Q: The target is an antibiotic biosynthesis monooxygenase from Bacteroidota, or possibly one domain of it: MIRIVKMTFKTEMIDQFIEVFEGAKPKIEALPGCSKVDLIQEINDPRIIMTQSIWESPEALEEYRHSELFKSTWAKTKILFDDKPQAWSLEKIR

The starting binder is a nanobody, numbered sequentially along its chain: QVQLQESGGGLVQAGGSLRLSCTTSGRLDSDFLVSWFRQAPGEEREFVGAIFWSSGSTDYADSVKGRFTISRDNAKNTFYLQMNSLKTEDTAVYYCAALVRRGRDPADWDLYWGQGTQVTVSS

The predicted pose of the binder on its target:
Amino acid sequence: MIRIVKMTFKTEMIDQFIEVFEGAKPKIEALPGCSKVDLIQEINDPRIIMTQSIWESPEALEEYRHSELFKSTWAKTKILFDDKPQAWSLEKIR
Amino acid sequence: QVQLQESGGGLVQAGGSLRLSCTTSGRLDSDFLVSWFRQAPGEEREFVGAIFWSSGSTDYADSVKGRFTISRDNAKNTFYLQMNSLKTEDTAVYYCAALVRRGRDPADWDLYWGQGTQVTVSS
């Protein structure tokens, strides 16, 4: 399962978000059911940054979303937004 | 309908100490996170530290680690920020906030904010 979270940051907060993510990435990738977490950024608008993560199941993602790791990371990240985030849980169909 | 109220701010000399309190009201779920943030004039709000209600685990920003301690008194629904070895750069409005799950939306953990309390550190 592929998880995409789209975030839009205040321009001056982009570097702070990347720092938060770099601290969290190895811890998230160590969780049961997570294989990879990457950042991808819009090439024309650097304020738009997405996480792309790979989970073995929707249940594994939901356990992460209730974890202390997620809650601490989200609290630090949420104050940096310039727009409401969006998210999708996706299946590869081709 | 979570409400948070900070208290204990004031003027203190560099090297001094101050303890902030955050009293919560309304119903909080057992797995919530209480955080302290601060905002200096002309700057964005920044994370200071957090405590988990159920586990008591804490997390601190590098700039305050070793000087600030967060604790709780569950019987009084009160959380504390003990600030030691204060520096002039610690001058800010300090806010407590609770991270609460609001629903099944993918980004459904929201911060509820107190009104803030001023801390001023003079040299």

Where does it sit on the target?

A: Mostly on a helical stretch from target E62 to I79. The binder's CDR1 meets K71, its CDR2 meets E68, S72 and K76, and its framework covers I79. CDR3 reaches across W74 toward P85. All structures and outcomes here come from computation, not measurement.

Q: What does F52R do in CDR2?

A: This mutant ranks far worse. Binder F52 lies against target E68 and K71, and with arginine there is no reliable pose. Arginine might seem a partner for E68, but it probably gives up useful ring packing while bringing positive charge near K71.

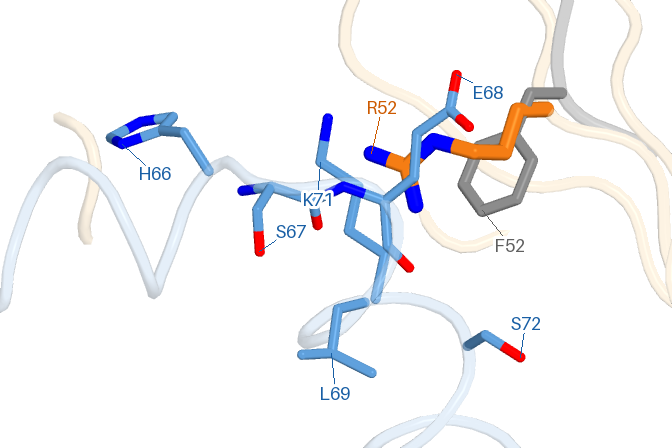
F52R is overlaid on the parent pose near target E68, K71 and S72, with the old side chain gray, the new one orange and target residues blue. The close-ups each come from a single predicted structure, whose polar contacts are dashed; the text counts only contacts that most of the models share.

Q: What about S55E/R101K/A107R, across CDR2 and CDR3?

A: Computed binding goes down sharply. In the parent sequence, S55 hydrogen-bonds to target E68, R101 engages E62 and H66, and A107 rests on P85. The mutant's placement is uncertain. A glutamate beside E68 could be repelled, but no single swap can be blamed.

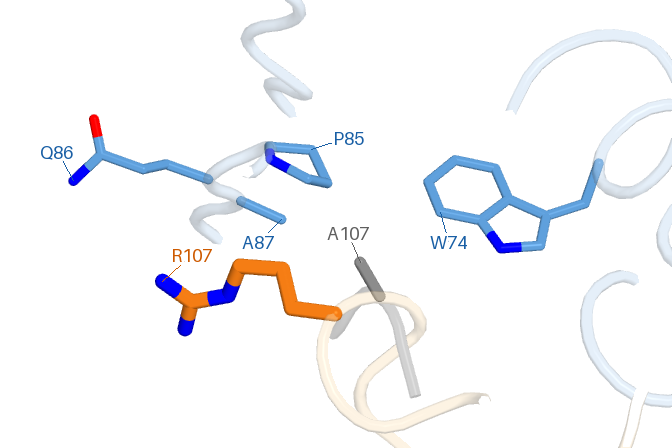
A107R is shown with target W74, P85, Q86 and A87.

Q: And D105E/P106D/A107P, all in CDR3?

A: It ranks better and becomes the parent sequence. Where binder A107 packs only on target P85, proline extends along P85, Q86 and A87. That broader fit may outweigh the losses: D106 gives up P106's packing on target R3 and backbone hydrogen bond to R65, and binder D31 loses its salt bridge to K71. Binder E105 makes no lasting contact. The swaps come together, so their shares are unknown.

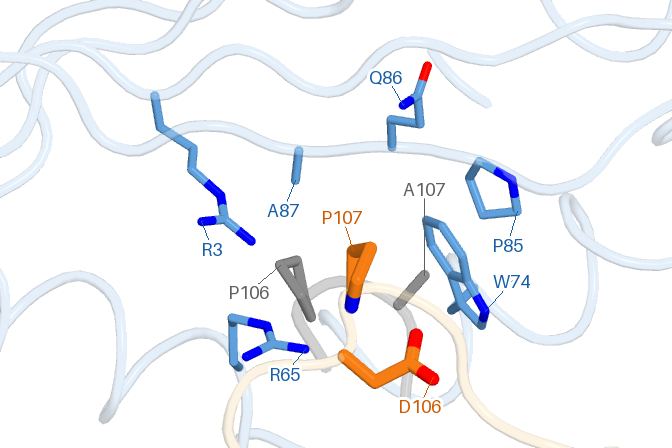
A107P and P106D appear with target R3, R65, W74 and P85 to A87.

Q: How does D31W/L33E/D110W fare?

A: It is computed to be strongly unfavorable. In the parent's CDR1, D31 makes a backbone hydrogen bond to target K71 and L33 leans on the same lysine, while D110 in CDR3 grazes K78. The bulky tryptophans may be hard to accommodate, but without a dependable pose that remains a guess.

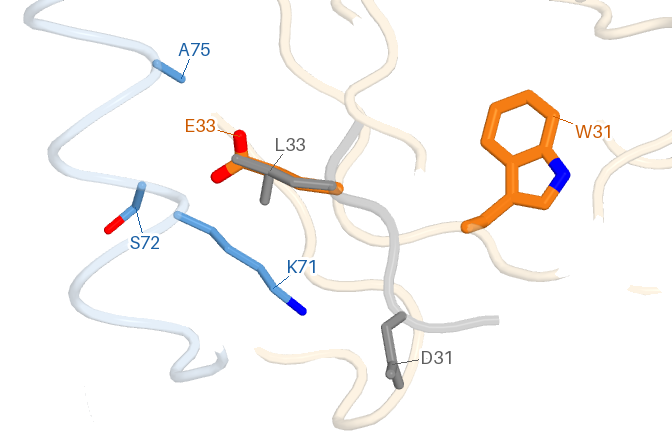
L33E and D31W are overlaid on the parent pose beside target K71, S72 and A75.

Q: What happens with L111E in CDR3?

A: The mutant ranks worse. Binder L111 packs against target K78, and glutamate keeps that contact and adds a salt bridge. Other contacts rearrange, however: binder L99 moves from K71 to A75, and W113 comes off target I79. The new charge pair apparently does not pay for replacing a hydrophobic side chain.

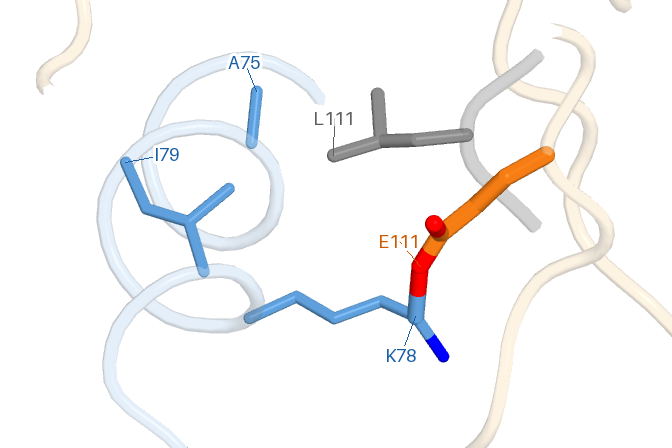
L111E is shown beside target A75, K78 and I79.

Q: And W109S, in the same loop?

A: Computed binding goes far down. Binder W109 packs against target F70 and K71, whereas serine offers just a backbone hydrogen bond to K78. Binder D31 regains its salt bridge to K71, without rescuing the mutant. This lone swap suggests that the large ring is an anchor.

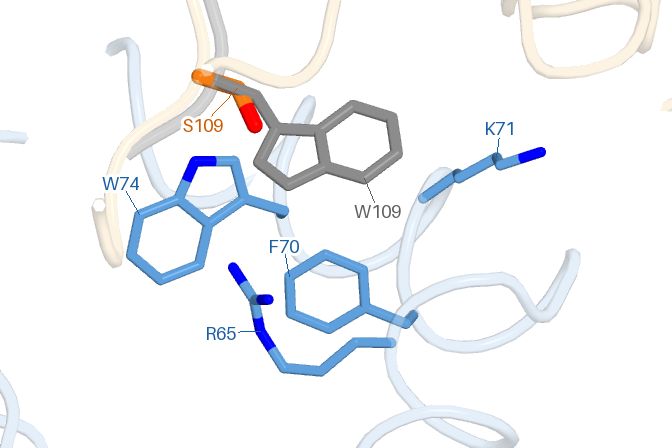
W109S appears among target R65, F70, K71 and W74.

Q: What comes of F52I/D108E?

A: It ranks far worse. Binder F52 normally covers target E68 and K71, while D108 in CDR3 has no consistent partner, and the mutant cannot be placed with confidence. Together with F52R, this points toward a need for the flat aromatic ring, though D108E may contribute.

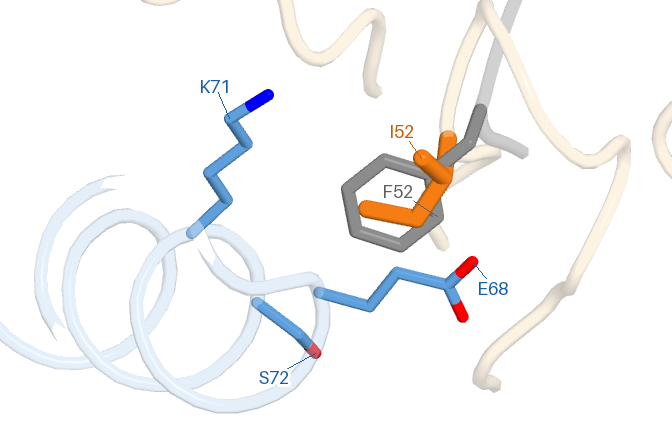
F52I is drawn with target E68, K71 and S72.

Q: How about D59Q/D108Q?

A: The pair is computed to be highly unfavorable. Binder D59 in CDR2 forms a salt bridge with target K76, which neutral glutamine cannot reproduce. That is a plausible cause, but D108 loses its charge too, and no trustworthy pose emerges.

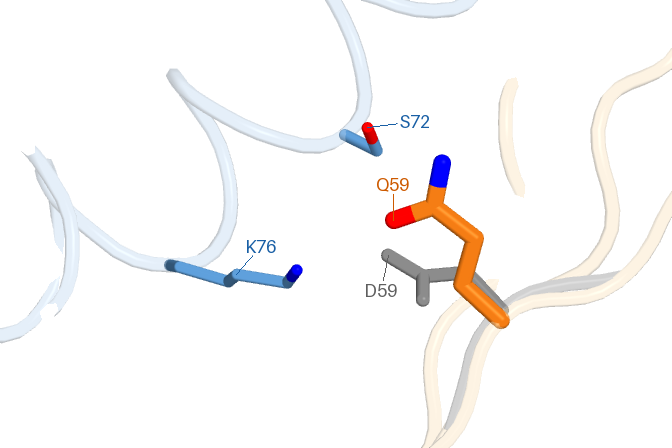
D59Q is overlaid on the parent pose next to target S72 and K76.

Q: What does D31E/P107L do?

A: Computed binding goes down. Binder E31 keeps the backbone hydrogen bond to target K71 and adds a salt bridge, while L107 retains proline's partners and also reaches target W74. These contacts do not explain the decline. Perhaps the loop benefits from proline's rigidity.

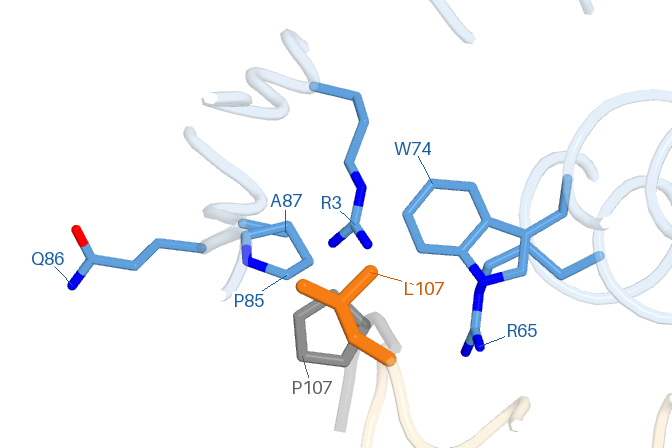
P107L is shown with target R3, R65, W74 and P85 to A87.

Q: And L111D?

A: It ranks worse. Aspartate still lies against target K78, without a salt bridge, and binder L99 again shifts from K71 to A75. Both acids lose to leucine here, which suggests that a nonpolar side chain better suits the hydrocarbon stem of K78.

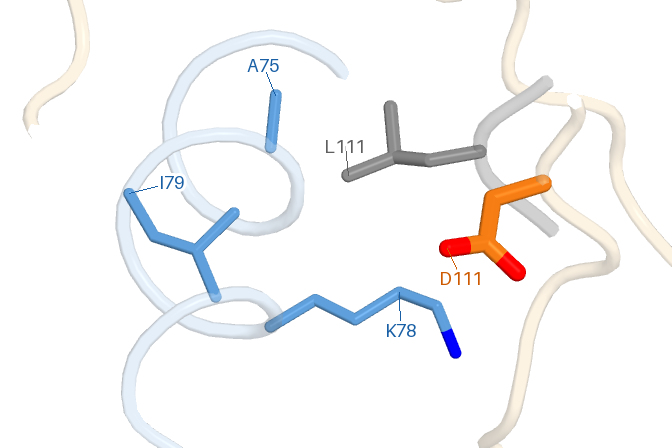
L111D appears beside target A75, K78 and I79.

Q: What is the result of S55L/L99Q/P107E?

A: Computed binding goes down steeply, and the binder's position becomes uncertain. Leucine cannot make S55's hydrogen bond to target E68. The other swaps put polar groups where binder L99 packs on K71 and P107 on P85 to A87. Any of these could be costly.

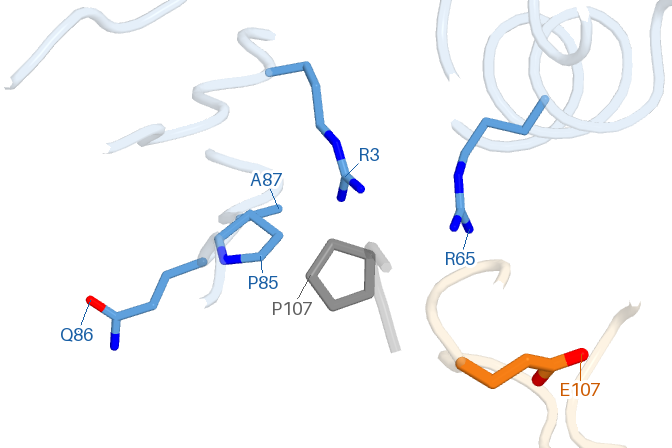
P107E is overlaid on the parent pose near target R3, R65 and P85 to A87.

Q: How does S57R/D106K/L111Y compare?

A: It ranks far worse. In the parent sequence, S57 hydrogen-bonds to target E68, D106 brushes R65, and L111 rests on K78. Lysine near R65 could be repelled, and the other swaps add bulk, but there is no convincing pose to settle the cause.

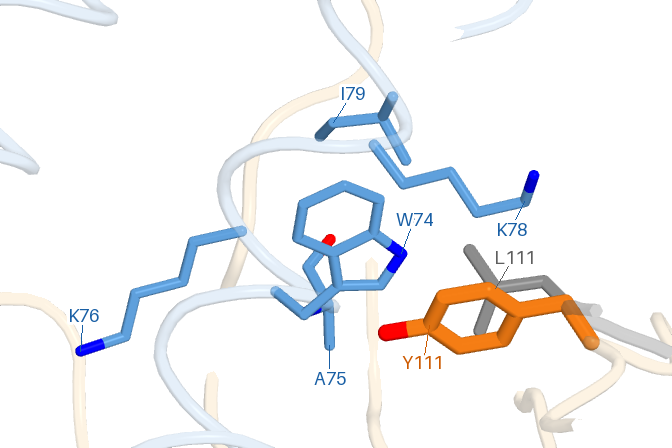
L111Y is overlaid on the parent pose with target W74, A75, K78 and I79.

Q: What about L33A in CDR1?

A: This swap is computed to be favorable and joins the parent sequence. Leucine presses on target K71, while alanine hardly reaches it. Meanwhile binder D31 trades its backbone hydrogen bond to K71 for a salt bridge and gains a hydrogen bond to target H66. The smaller side chain may leave room for its neighbor to settle.

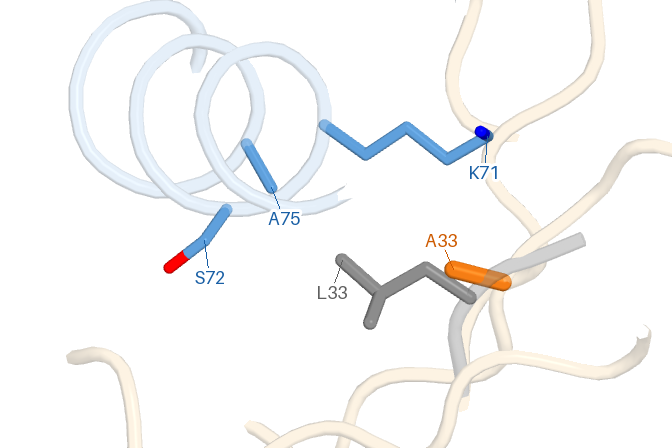
L33A is drawn beside target K71, S72 and A75.

Q: And E105T in CDR3?

A: It ranks about the same, so the parent keeps glutamate. Binder E105 only skims target K84 in this model, and threonine finds no regular partner, so there seems to be little at stake.

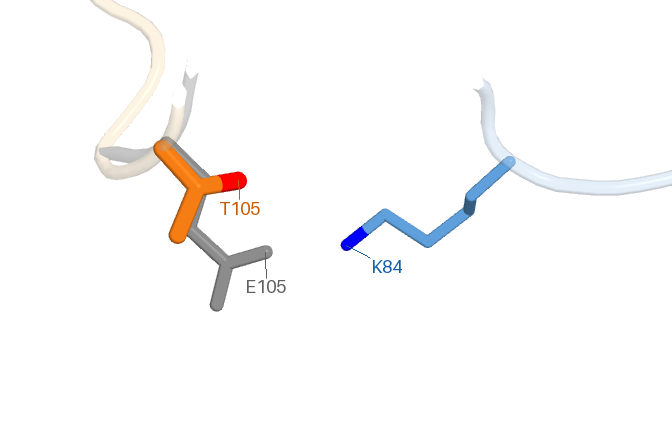
E105T is shown with target K84.

Q: What does D31H/S35D do in CDR1?

A: It is computed to be very unfavorable, with no dependable pose. Binder D31 engages target H66 and K71, and histidine lacks the negative charge for the K71 salt bridge. Binder S35 lightly touches A75, a nonpolar neighbor that offers aspartate no compensation. Either swap could be responsible.

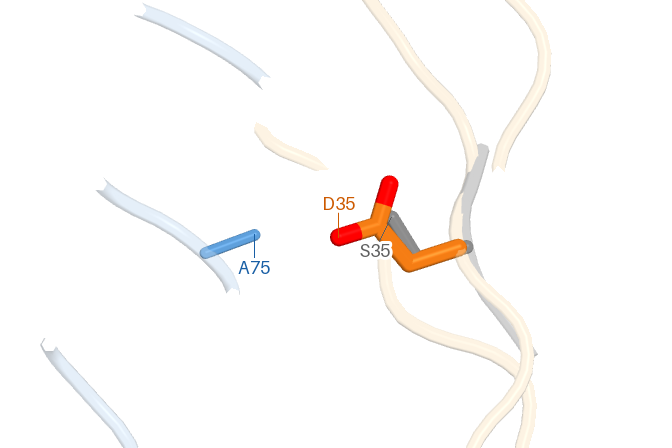
S35D is overlaid on the parent pose beside target A75.

Q: How does S54I/S57G fare in CDR2?

A: Computed binding goes up, and both swaps enter the parent sequence. Binder position 54 has no stable target contact before or after, and glycine gives up S57's hydrogen bond to target E68. The contacts leave the gain unexplained, although a change in the loop's preferred shape is possible.

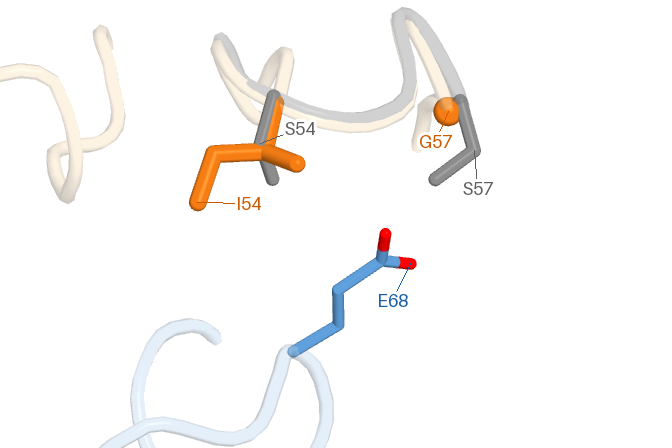
S57G and S54I appear with target E68.

Q: What happens with S55R/W109F?

A: The mutant ranks far worse. In the parent, S55 hydrogen-bonds to target E68, while W109 packs on H66, F70 and K71 and hydrogen-bonds to the backbone of R65. Neither replacement holds a contact, and the binder shifts, losing salt bridges to target K10 and R3. Phenylalanine lacks tryptophan's size and ring NH, which may matter, but S55R could share the blame.

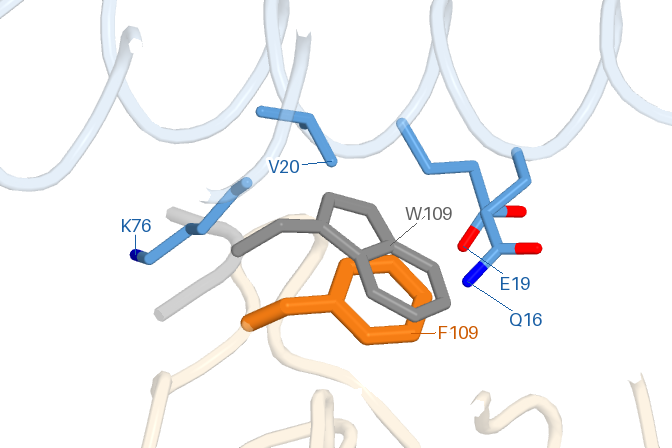
W109F is shown with the old binder overlaid on the new pose, near target Q16, E19, V20 and K76.

Q: And E105D/P107A?

A: Computed binding goes down. In the current parent, E105 forms a salt bridge with target K84, and P107 fits against W74, P85, Q86 and A87. The smaller replacements lose these contacts. Since E105T changes little in an earlier parent, losing proline is the likelier cause, though it is not isolated.

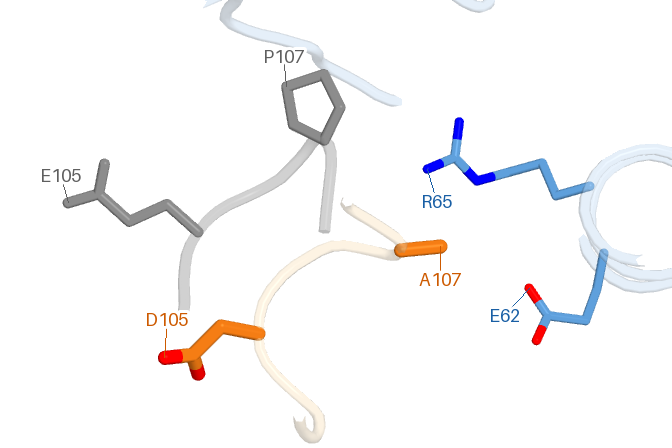
P107A and E105D are shown with the old binder overlaid on the new pose, near target E62 and R65.

Q: Which design is best overall?

A: The one carrying L33A/S54I/S57G/D105E/P106D/A107P. It ranks far better than the start, and its interface is predicted with confidence: QVQLQESGGGLVQAGGSLRLSCTTSGRLDSDFAVSWFRQAPGEEREFVGAIFWISGGTDYADSVKGRFTISRDNAKNTFYLQMNSLKTEDTAVYYCAALVRRGREDPDWDLYWGQGTQVTVSS

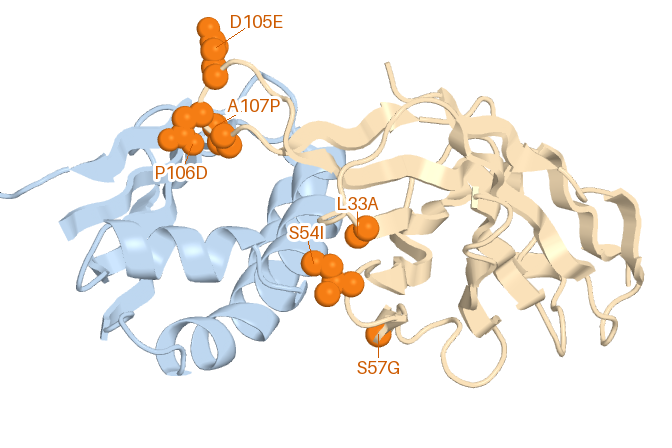
The whole final complex has the target in pale blue, the binder in pale orange and the side chains that differ from the start as orange spheres.

Q: What does this target want from a binder?

A: The predictions favor aromatic packing around target K71, from binder F52 and W109. Single swaps also support a small residue at binder position 33 and leucine over an acid at 111. Proline at 107, lying along target P85 to A87, looks preferred, though that evidence comes from combined swaps, as does the case for I54 with G57.

Around this core, the final model pairs binder acids with target bases: D31 with K71, D59 with K76, D106 with R3 and R65, D108 with R65, and D110 with K78. Binder S55 and R101 meet the acidic E68 and E62, while framework F37 and W113 cover target I79. None of these contacts is tested alone.

The predictions disfavor shrinking W109, putting arginine at 52 or making 111 acidic, and every mutant that enlarges S55 or replaces P107 ranks worse. An added salt bridge does not by itself raise computed binding, so each needs weighing against the packing it may disturb.